The target is a DNA-binding MarR family transcriptional regulator from the Terrabacteria group.

Target sequence: MAYENTIENRREIIEMIKDLSNYFTNIRDELCEPYGLSSIQAVIILDVYHHPEARRVTDICKRLHKSTNTISPLINRLVEKGYLKKKVSKEDARSTHVFLTDKTKEMASNILVDVSDYTWPFFDSVNDEEFNKVYEALKLLLEVTSEWNI

Starting binder: NKGDPSVEDIRKNTDRFKKTGQISKLNKKYKIARYTALVKRKDASPEKVEAARALLAVLRAIR

Backbone model:
């Protein structure tokens, strides 16, 4: 059964994304609360954890769809708290690289295991065909929206 | 099962909670639910069931 690409159905897709985003944000915030992290601080840490080969401040901004003016102060705060380290190229200050401390790597790993355990009933309730439909739909949406990150 | 945690991951969690002796109430609830279900599954390997039982014992001993 196919849904037409109407304005109404587009709005419904956006609303569904909002509802799912709220669900997963609440899970992450619950699991990060013992570490004293704000929601955006946790997002930055997990982003750096997942992208060890593309961890310049500009890369982080691009993936998170946020300006350097928004992200840089948050990164600096996380450095001050001992969660992150920065390295600045002597030749080009725009080449500021962000690293997790070893303790933060362990914390990020533990949070991800806890997220997996928390979401287990949700993913265990779908069969392989249903899972594949969800995965392919989300992958397509991510590909389409990434083109607007220029 | 495809979505199941590995034996190694289960054992890492056991060691983590043995060491810290702390887990939030909600995190504990969801972990107990998952690993209780895993222990009851007929298709789980004996090694995975043993690891899950060890984790459950540690979690239930916390507060």
């Amino acid at each position: 059964m196919a849904y037409e690409n109407t304005i109404e159905n587009r709005r419904e897709i956006i609303e569904m994304i909002k509802d799912l985003s709220n669900y997963f944000t609440n899970i992450r915030d619950e699991l990060c609360e013992p570490y004293g992290l704000s929601s955006i601080q946790a997002v930055i840490i997990l982003d750096v954890y997942h992208h060890p080969e593309a961890r310049r401040v500009t890369d982080i901004c691009k993936r998170l769809h946020k300006s350097t003016n928004t992200i840089s102060p948050l990164i600096n705060r996380l450095v001050e708290k001992g969660y992150l380290k920065k390295k600045v190229s002597k030749e080009d200050a725009r080449s500021t690289h962000v690293f997790l401390t070893d303790k933060t790597k362990e914390m990020a790993s533990n949070i991800l295991v806890d997220v997996s355990d928390y979401t287990w009933p949700f993913f265990d309730s779908v069969n392989d065909e249903e899972f594949n439909k969800v995965y392919e739909a989300l992958k397509l949406l991510l590909e389409v929206t990434s083109e607007w990150n220029i | 099962n495809k979505g199941d945690p590995s034996v190694e991951d289960i054992r890492k969690n056991t060691d983590r909670f043995k060491k810290t002796g702390q887990i939030s109430k909600l995190n504990k609830k969801y972990k107990i639910a998952r690993y209780t279900a895993l222990v009851k599954r007929k298709d789980a390997s004996p090694e995975k069931v043993e690891a899950a039982r060890a984790l459950l014992a540690v979690l239930r001993a916390i507060r």

All structures here are computed, so every effect on binding is a prediction rather than a measurement.

The first variant swaps binder Arg16 to Lys and Lys31 to Met, and its predicted binding is weaker than that of the starting design, which remains the template. Arg16, in helix 1, forms a salt bridge with target Asp114, while Lys31, in helix 2, pairs with target Asp114 and Asp117. The variant cannot be placed reliably, but losing a positive charge beside these acids is a plausible cost.

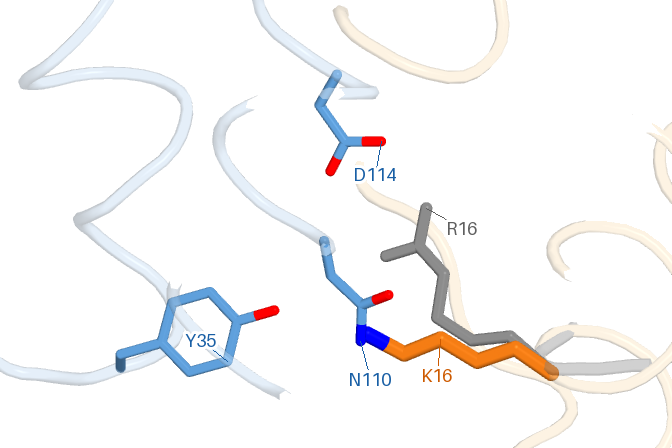
Arg16 to Lys, overlaid on the template's pose near target Tyr35, Asn110 and Asp114, with the old side chain gray, the new one orange and target residues blue. Dashes in these pictures mark polar contacts in a single prediction; the text counts only contacts that most of the models share.

Swapped into the template, Ser24 to Asn and Leu26 to Val leave predicted binding essentially unchanged. Loop position 24 still only grazes the target. The shorter valine keeps target Tyr118 but loses Glu30, while binder Arg34 gains a hydrogen bond to target Ser116, perhaps in compensation. Neither swap is kept.

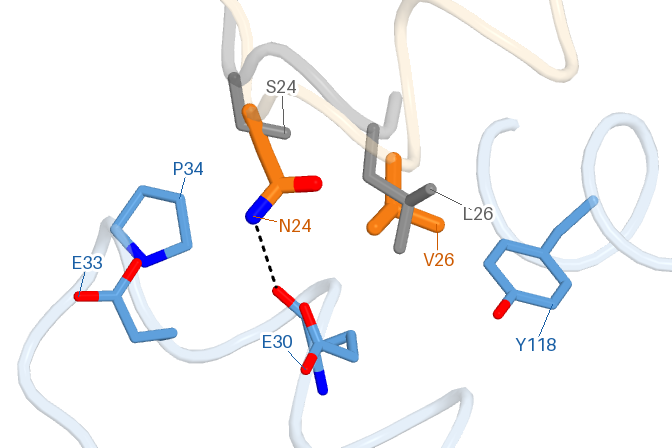
Leu26 to Val and Ser24 to Asn, with target Glu30, Glu33, Pro34 and Tyr118.

With Ala33 to Phe and Ala37 to Leu, the binder is predicted to grip the target worse. Neither helix 2 alanine makes a steady target contact, and the variant's placement is uncertain, so contacts do not explain the loss. Both alanines stay.

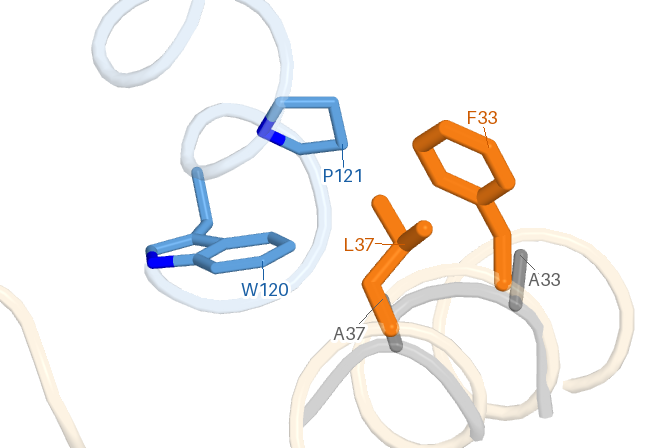
Ala37 to Leu and Ala33 to Phe, with target Trp120 and Pro121.

The next variant carries Tyr30 to Phe and Lys31 to Phe, and its modeled binding is weaker than the template's. No dependable pose emerges. Phenylalanine could preserve Tyr30's packing against target Tyr118 but cannot replace Lys31's salt bridges, making position 31 the likelier cause.

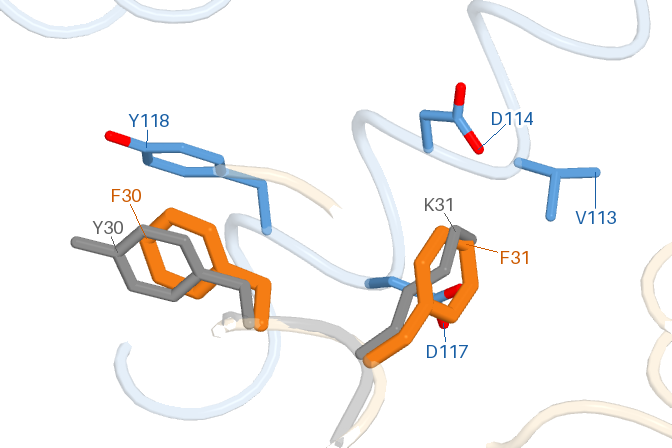
Tyr30 to Phe and Lys31 to Phe, overlaid on the template's pose near target Val113, Asp114, Asp117 and Tyr118.

Introducing Ala33 to Glu and Arg34 to Gln impairs predicted binding. In the template, Arg34 lies against target Trp120 and pairs with Asp117. The new contacts are uncertain, but removing a positive charge and adding a negative one probably suits this acidic surface poorly.

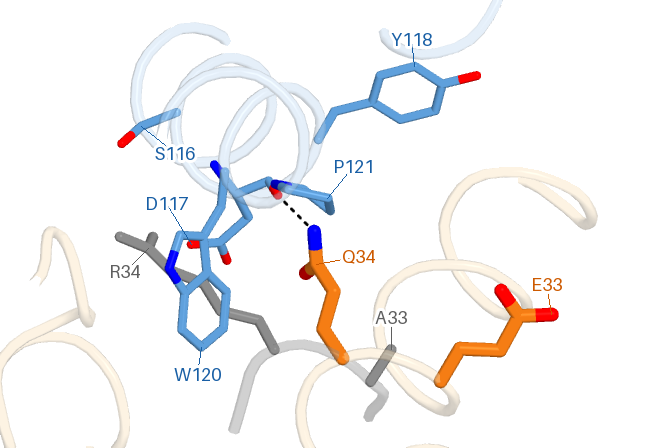
Arg34 to Gln and Ala33 to Glu, with target Ser116, Asp117, Tyr118, Trp120 and Pro121.

With Arg16 to Pro and Leu26 to Lys, the predicted grip improves, and this variant becomes the template. Lys26 keeps the packing against target Glu30 and Tyr118, and its charge may suit the glutamate. Pro16 gives up the salt bridge to target Asp114, and binder Asn27 loses its hydrogen bond there. However, binder Asp9 now meets target Val113, and binder Asn13 hydrogen-bonds to target Asn110. Helix 1 may sit better, though neither swap can be credited alone.

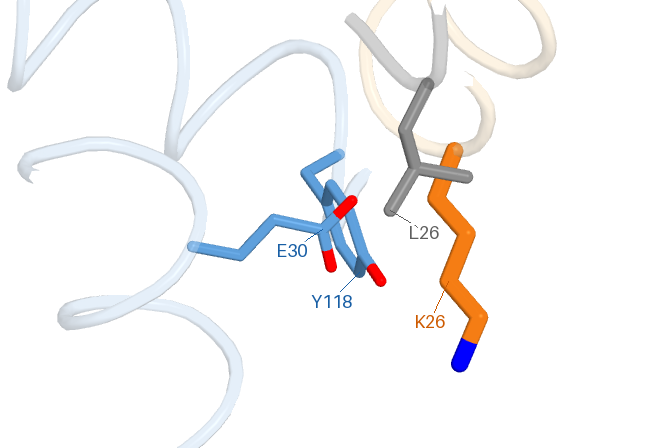
Leu26 to Lys, with target Glu30 and Tyr118.

For the variant combining Asp9 to Val, Lys31 to His and Arg34 to Ile, computed binding is far weaker than the template's. It finds no reliable docking position, probably because both helix 2 residues that form salt bridges with target Asp117 are replaced by largely uncharged ones.

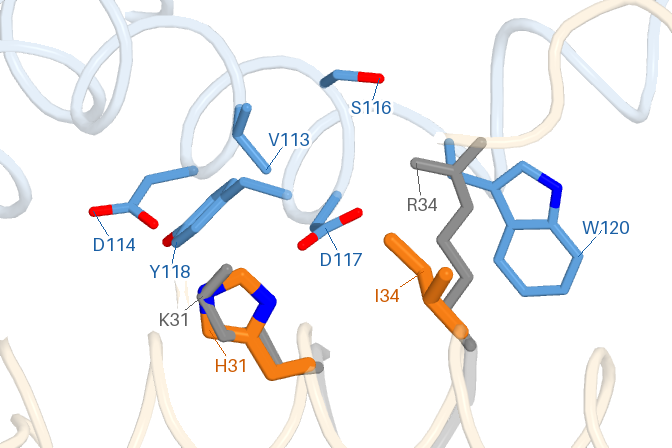
Lys31 to His and Arg34 to Ile, overlaid on the template's pose near target Asp114, Ser116, Asp117 and Trp120.

Placed in the template, Lys12 to Phe, Lys26 to Pro and Val39 to Ile severely impair predicted binding. Of the original residues, only Lys26 has substantial contacts, with target Glu30 and Tyr118. Proline removes its reach and charge and may disturb helix 2, although the pose is too uncertain to tell.

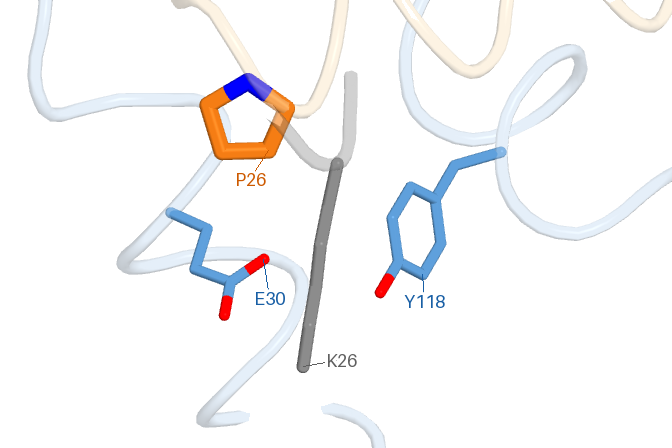
Lys26 to Pro, with target Glu30 and Tyr118.

With Lys12 to Pro and Tyr30 to Met, the binder is expected to hold the target far less well. Lys12 only brushes target Asn110, whereas Tyr30 rests on target Tyr118 and Pro121. Without a trustworthy pose, the contacts cannot show whether either swap or their combination in this template is responsible.

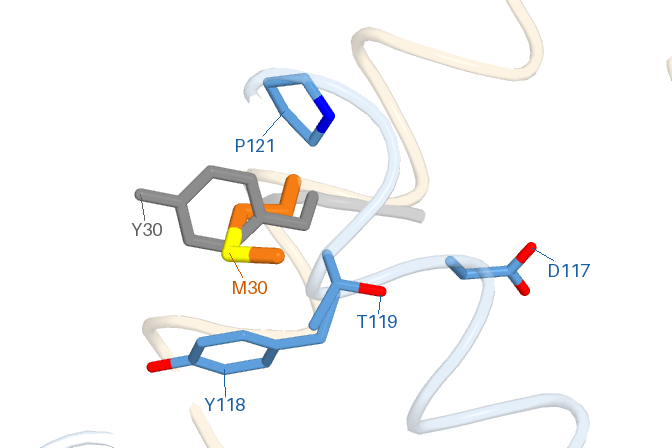
Tyr30 to Met, overlaid on the template's pose near target Asp117, Tyr118, Thr119 and Pro121.

A variant with Ser24 to Leu and Tyr30 to Ala has much weaker predicted binding than the template. Its placement is unresolved, but leucine cannot make the hydrogen bond that Ser24 now offers target Glu30, and alanine is probably too short to cover target Tyr118 and Pro121.

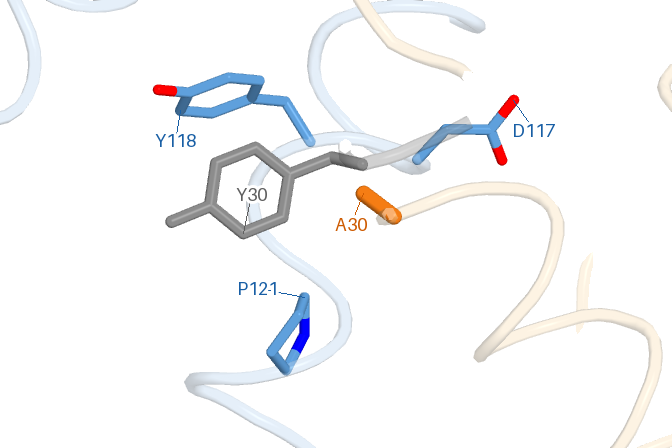
Tyr30 to Ala, with target Asp117, Tyr118 and Pro121.

Swapping Asn13 to Phe and Lys31 to His sharply reduces modeled binding. Asn13 hydrogen-bonds to target Asn110 and Asp114, and Lys31 pairs with target Asp114 and Asp117. The variant has no clear bound arrangement, plausibly because both swaps erode the same polar network.

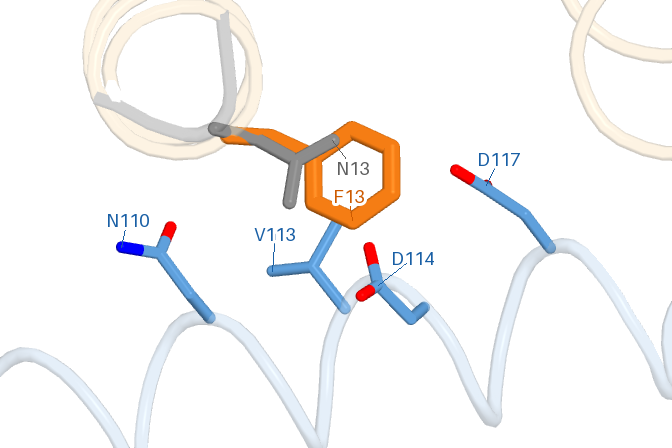
Asn13 to Phe, overlaid on the template's pose near target Asn110, Val113, Asp114 and Asp117.

With Phe17 to Tyr, Ser24 to Ala and Lys26 to Ile, the predicted grip is far worse. Phe17 only skims target Asp114, while Ser24 and Lys26 both engage target Glu30. Taking a hydroxyl and a positive charge away from that glutamate may be the cost, though the new contacts are unknown.

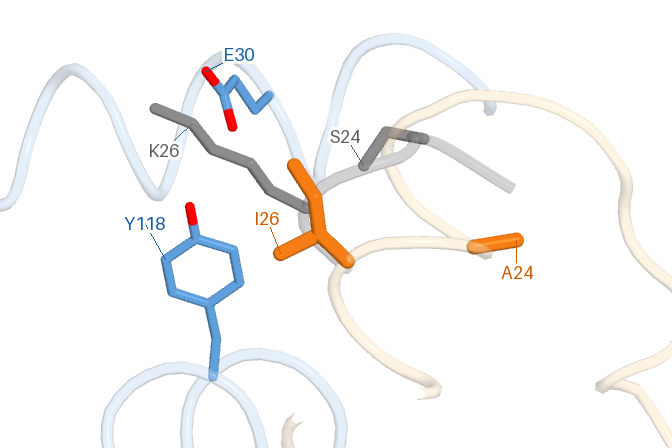
Lys26 to Ile and Ser24 to Ala, with target Glu30 and Tyr118.

The variant bearing Pro16 to Ser and Arg34 to Lys is predicted to bind more weakly than the template. Position 16 remains marginal. Lys34 keeps the packing on target Trp120 and the salt bridge to Asp117 but loses the hydrogen bond to Ser116, and binder Asn13 and Lys31 also shed contacts. Binder Asn27 regains its bond to target Asp114, apparently not enough. Arginine's broader charged group may fit better here.

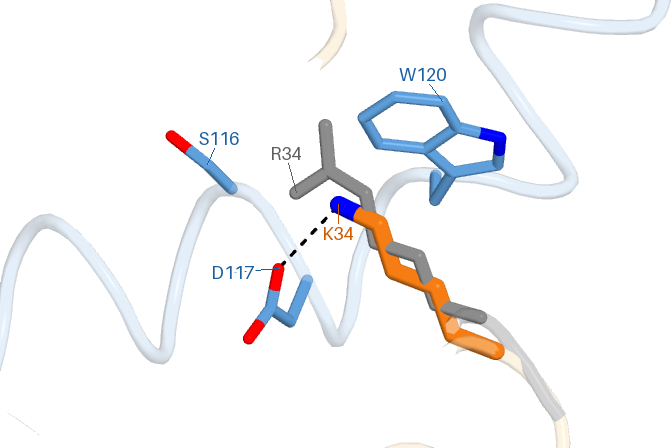
Arg34 to Lys, with target Ser116, Asp117 and Trp120.

Brought into the template, Asn13 to Lys and Phe17 to Tyr greatly weaken predicted binding. No pose is convincing. Although lysine complements the target's acids, it may be too long to reproduce Asn13's hydrogen bonds to target Asn110 and Asp114. Tyr17, present in an earlier losing variant too, could also contribute.

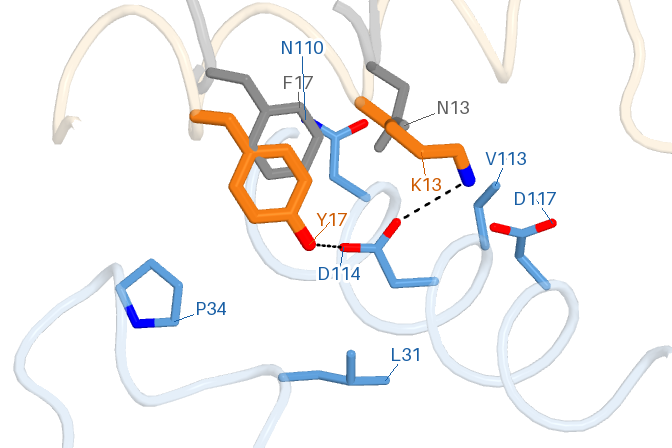
Asn13 to Lys and Phe17 to Tyr, with target Leu31, Pro34, Asn110, Val113, Asp114 and Asp117.

With Pro16 to Phe, Tyr30 to Met and Leu38 to Ile, the binder is predicted to grip far better, and all three swaps enter the template. Where proline hardly reaches the target, Phe16 nestles against target Tyr35, Glu106, Met107 and Asn110. Binder Lys19 gains a salt bridge to target Glu106, and binder Gln22 and Asn27 hydrogen-bond to the target's Pro34 backbone and Asp114, respectively, though binder Asn13, Lys26 and Lys31 lose some contact. Met30 retains target Tyr118 and Pro121, and Ile38 has no steady partner. The new ring is the likeliest contributor, especially as Met30 also appears in a losing variant, but its effect is not isolated.

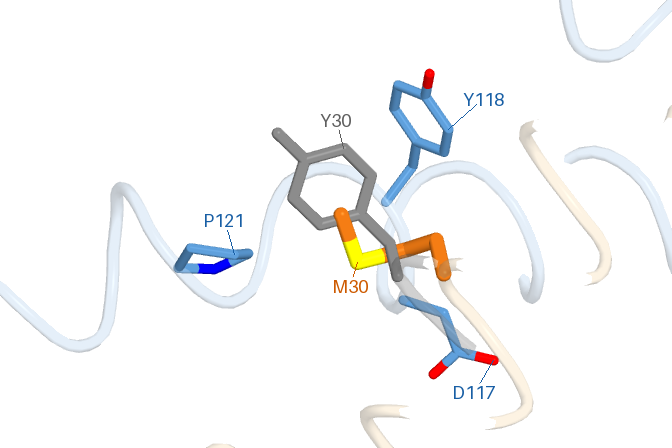
Tyr30 to Met, with target Asp117, Tyr118 and Pro121.

For the variant with Phe16 to Tyr and Ser24 to Ala, computed binding is weaker than the template's. Tyr16 touches the same residues as phenylalanine. Ala24 packs against target Glu30 and Pro34 but loses serine's hydrogen bond, and binder Gln22 loses its bond to target Pro34. These losses, or a cost of accommodating tyrosine's hydroxyl, may outweigh a new salt bridge from binder Lys2 to target Asp128.

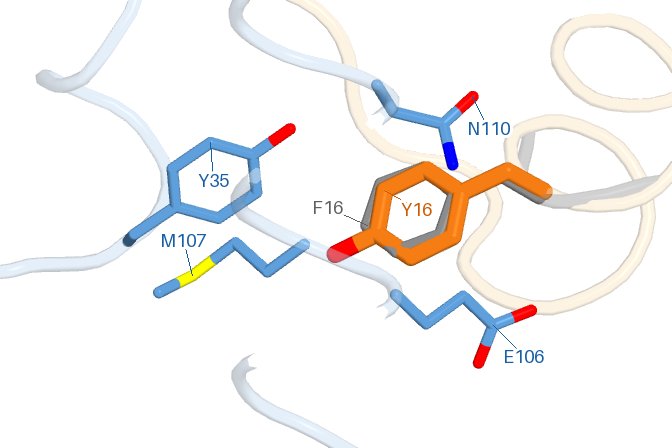
Phe16 to Tyr, with target Tyr35, Glu106, Met107 and Asn110.

Swapped into the template, Lys12 to Pro and Lys48 to Leu boost predicted binding, and both are kept. Position 12 still only grazes the target, and position 48, in helix 3, makes no steady contact. The gain therefore seems indirect: binder Lys2 pairs with target Asp128, while binder Asn27 and Met30 add packing on target Asp114 and Trp120, respectively. Pro12 with Met30 fares badly in the earlier template, so their effect appears to depend on the surrounding sequence.

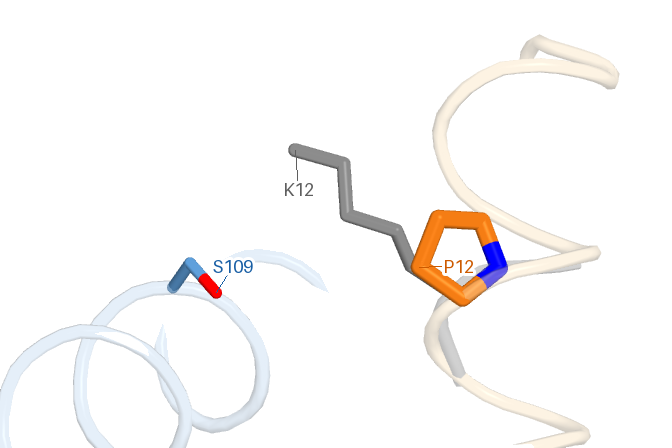
Lys12 to Pro, with target Ser109.

This last variant is the best overall, with far stronger predicted binding than the start: NKGDPSVEDIRPNTDFFKKTGQISKKNKKMKIARYTAIVKRKDASPELVEAARALLAVLRAIR

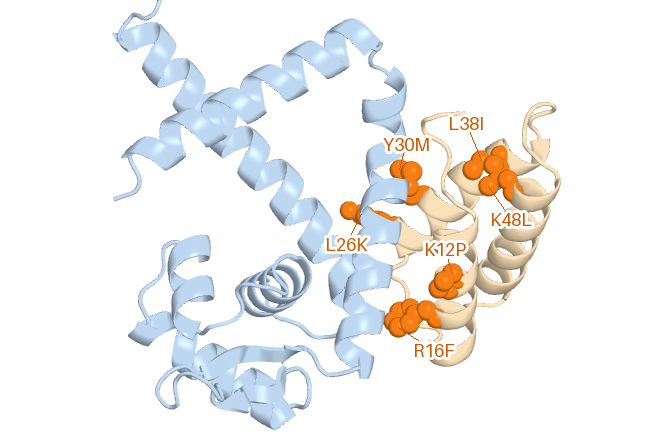
The final complex, with the target pale blue, the binder pale orange and side chains that differ from the start as orange spheres.

The predictions favor a binder that meets this target's acids with positive charge. Lys31 and Arg34 cover target Asp114 and Asp117 between them, while binder Lys2, Lys19 and Lys26 meet target Asp128, Glu106 and Glu30. Hydrogen bonds add to this, from binder Asn13 and Asn27 to target Asp114, binder Tyr35 to target Asp117, binder Ser24 to target Glu30 and binder Gln22 to the target's Pro34 backbone. For packing, the favored design places phenylalanine at 16 against target Tyr35 and Met107, and a sizable nonpolar side chain, methionine, at 30 against target Tyr118, Trp120 and Pro121.

The predictions disfavor variants that replace binder Asn13, Lys31 or Arg34, shrink position 30 to alanine, make position 24 nonpolar, put tyrosine at 17 or proline or isoleucine at 26, or enlarge Ala33 and Ala37. Every variant combines swaps, so these preferences for single positions remain inferences.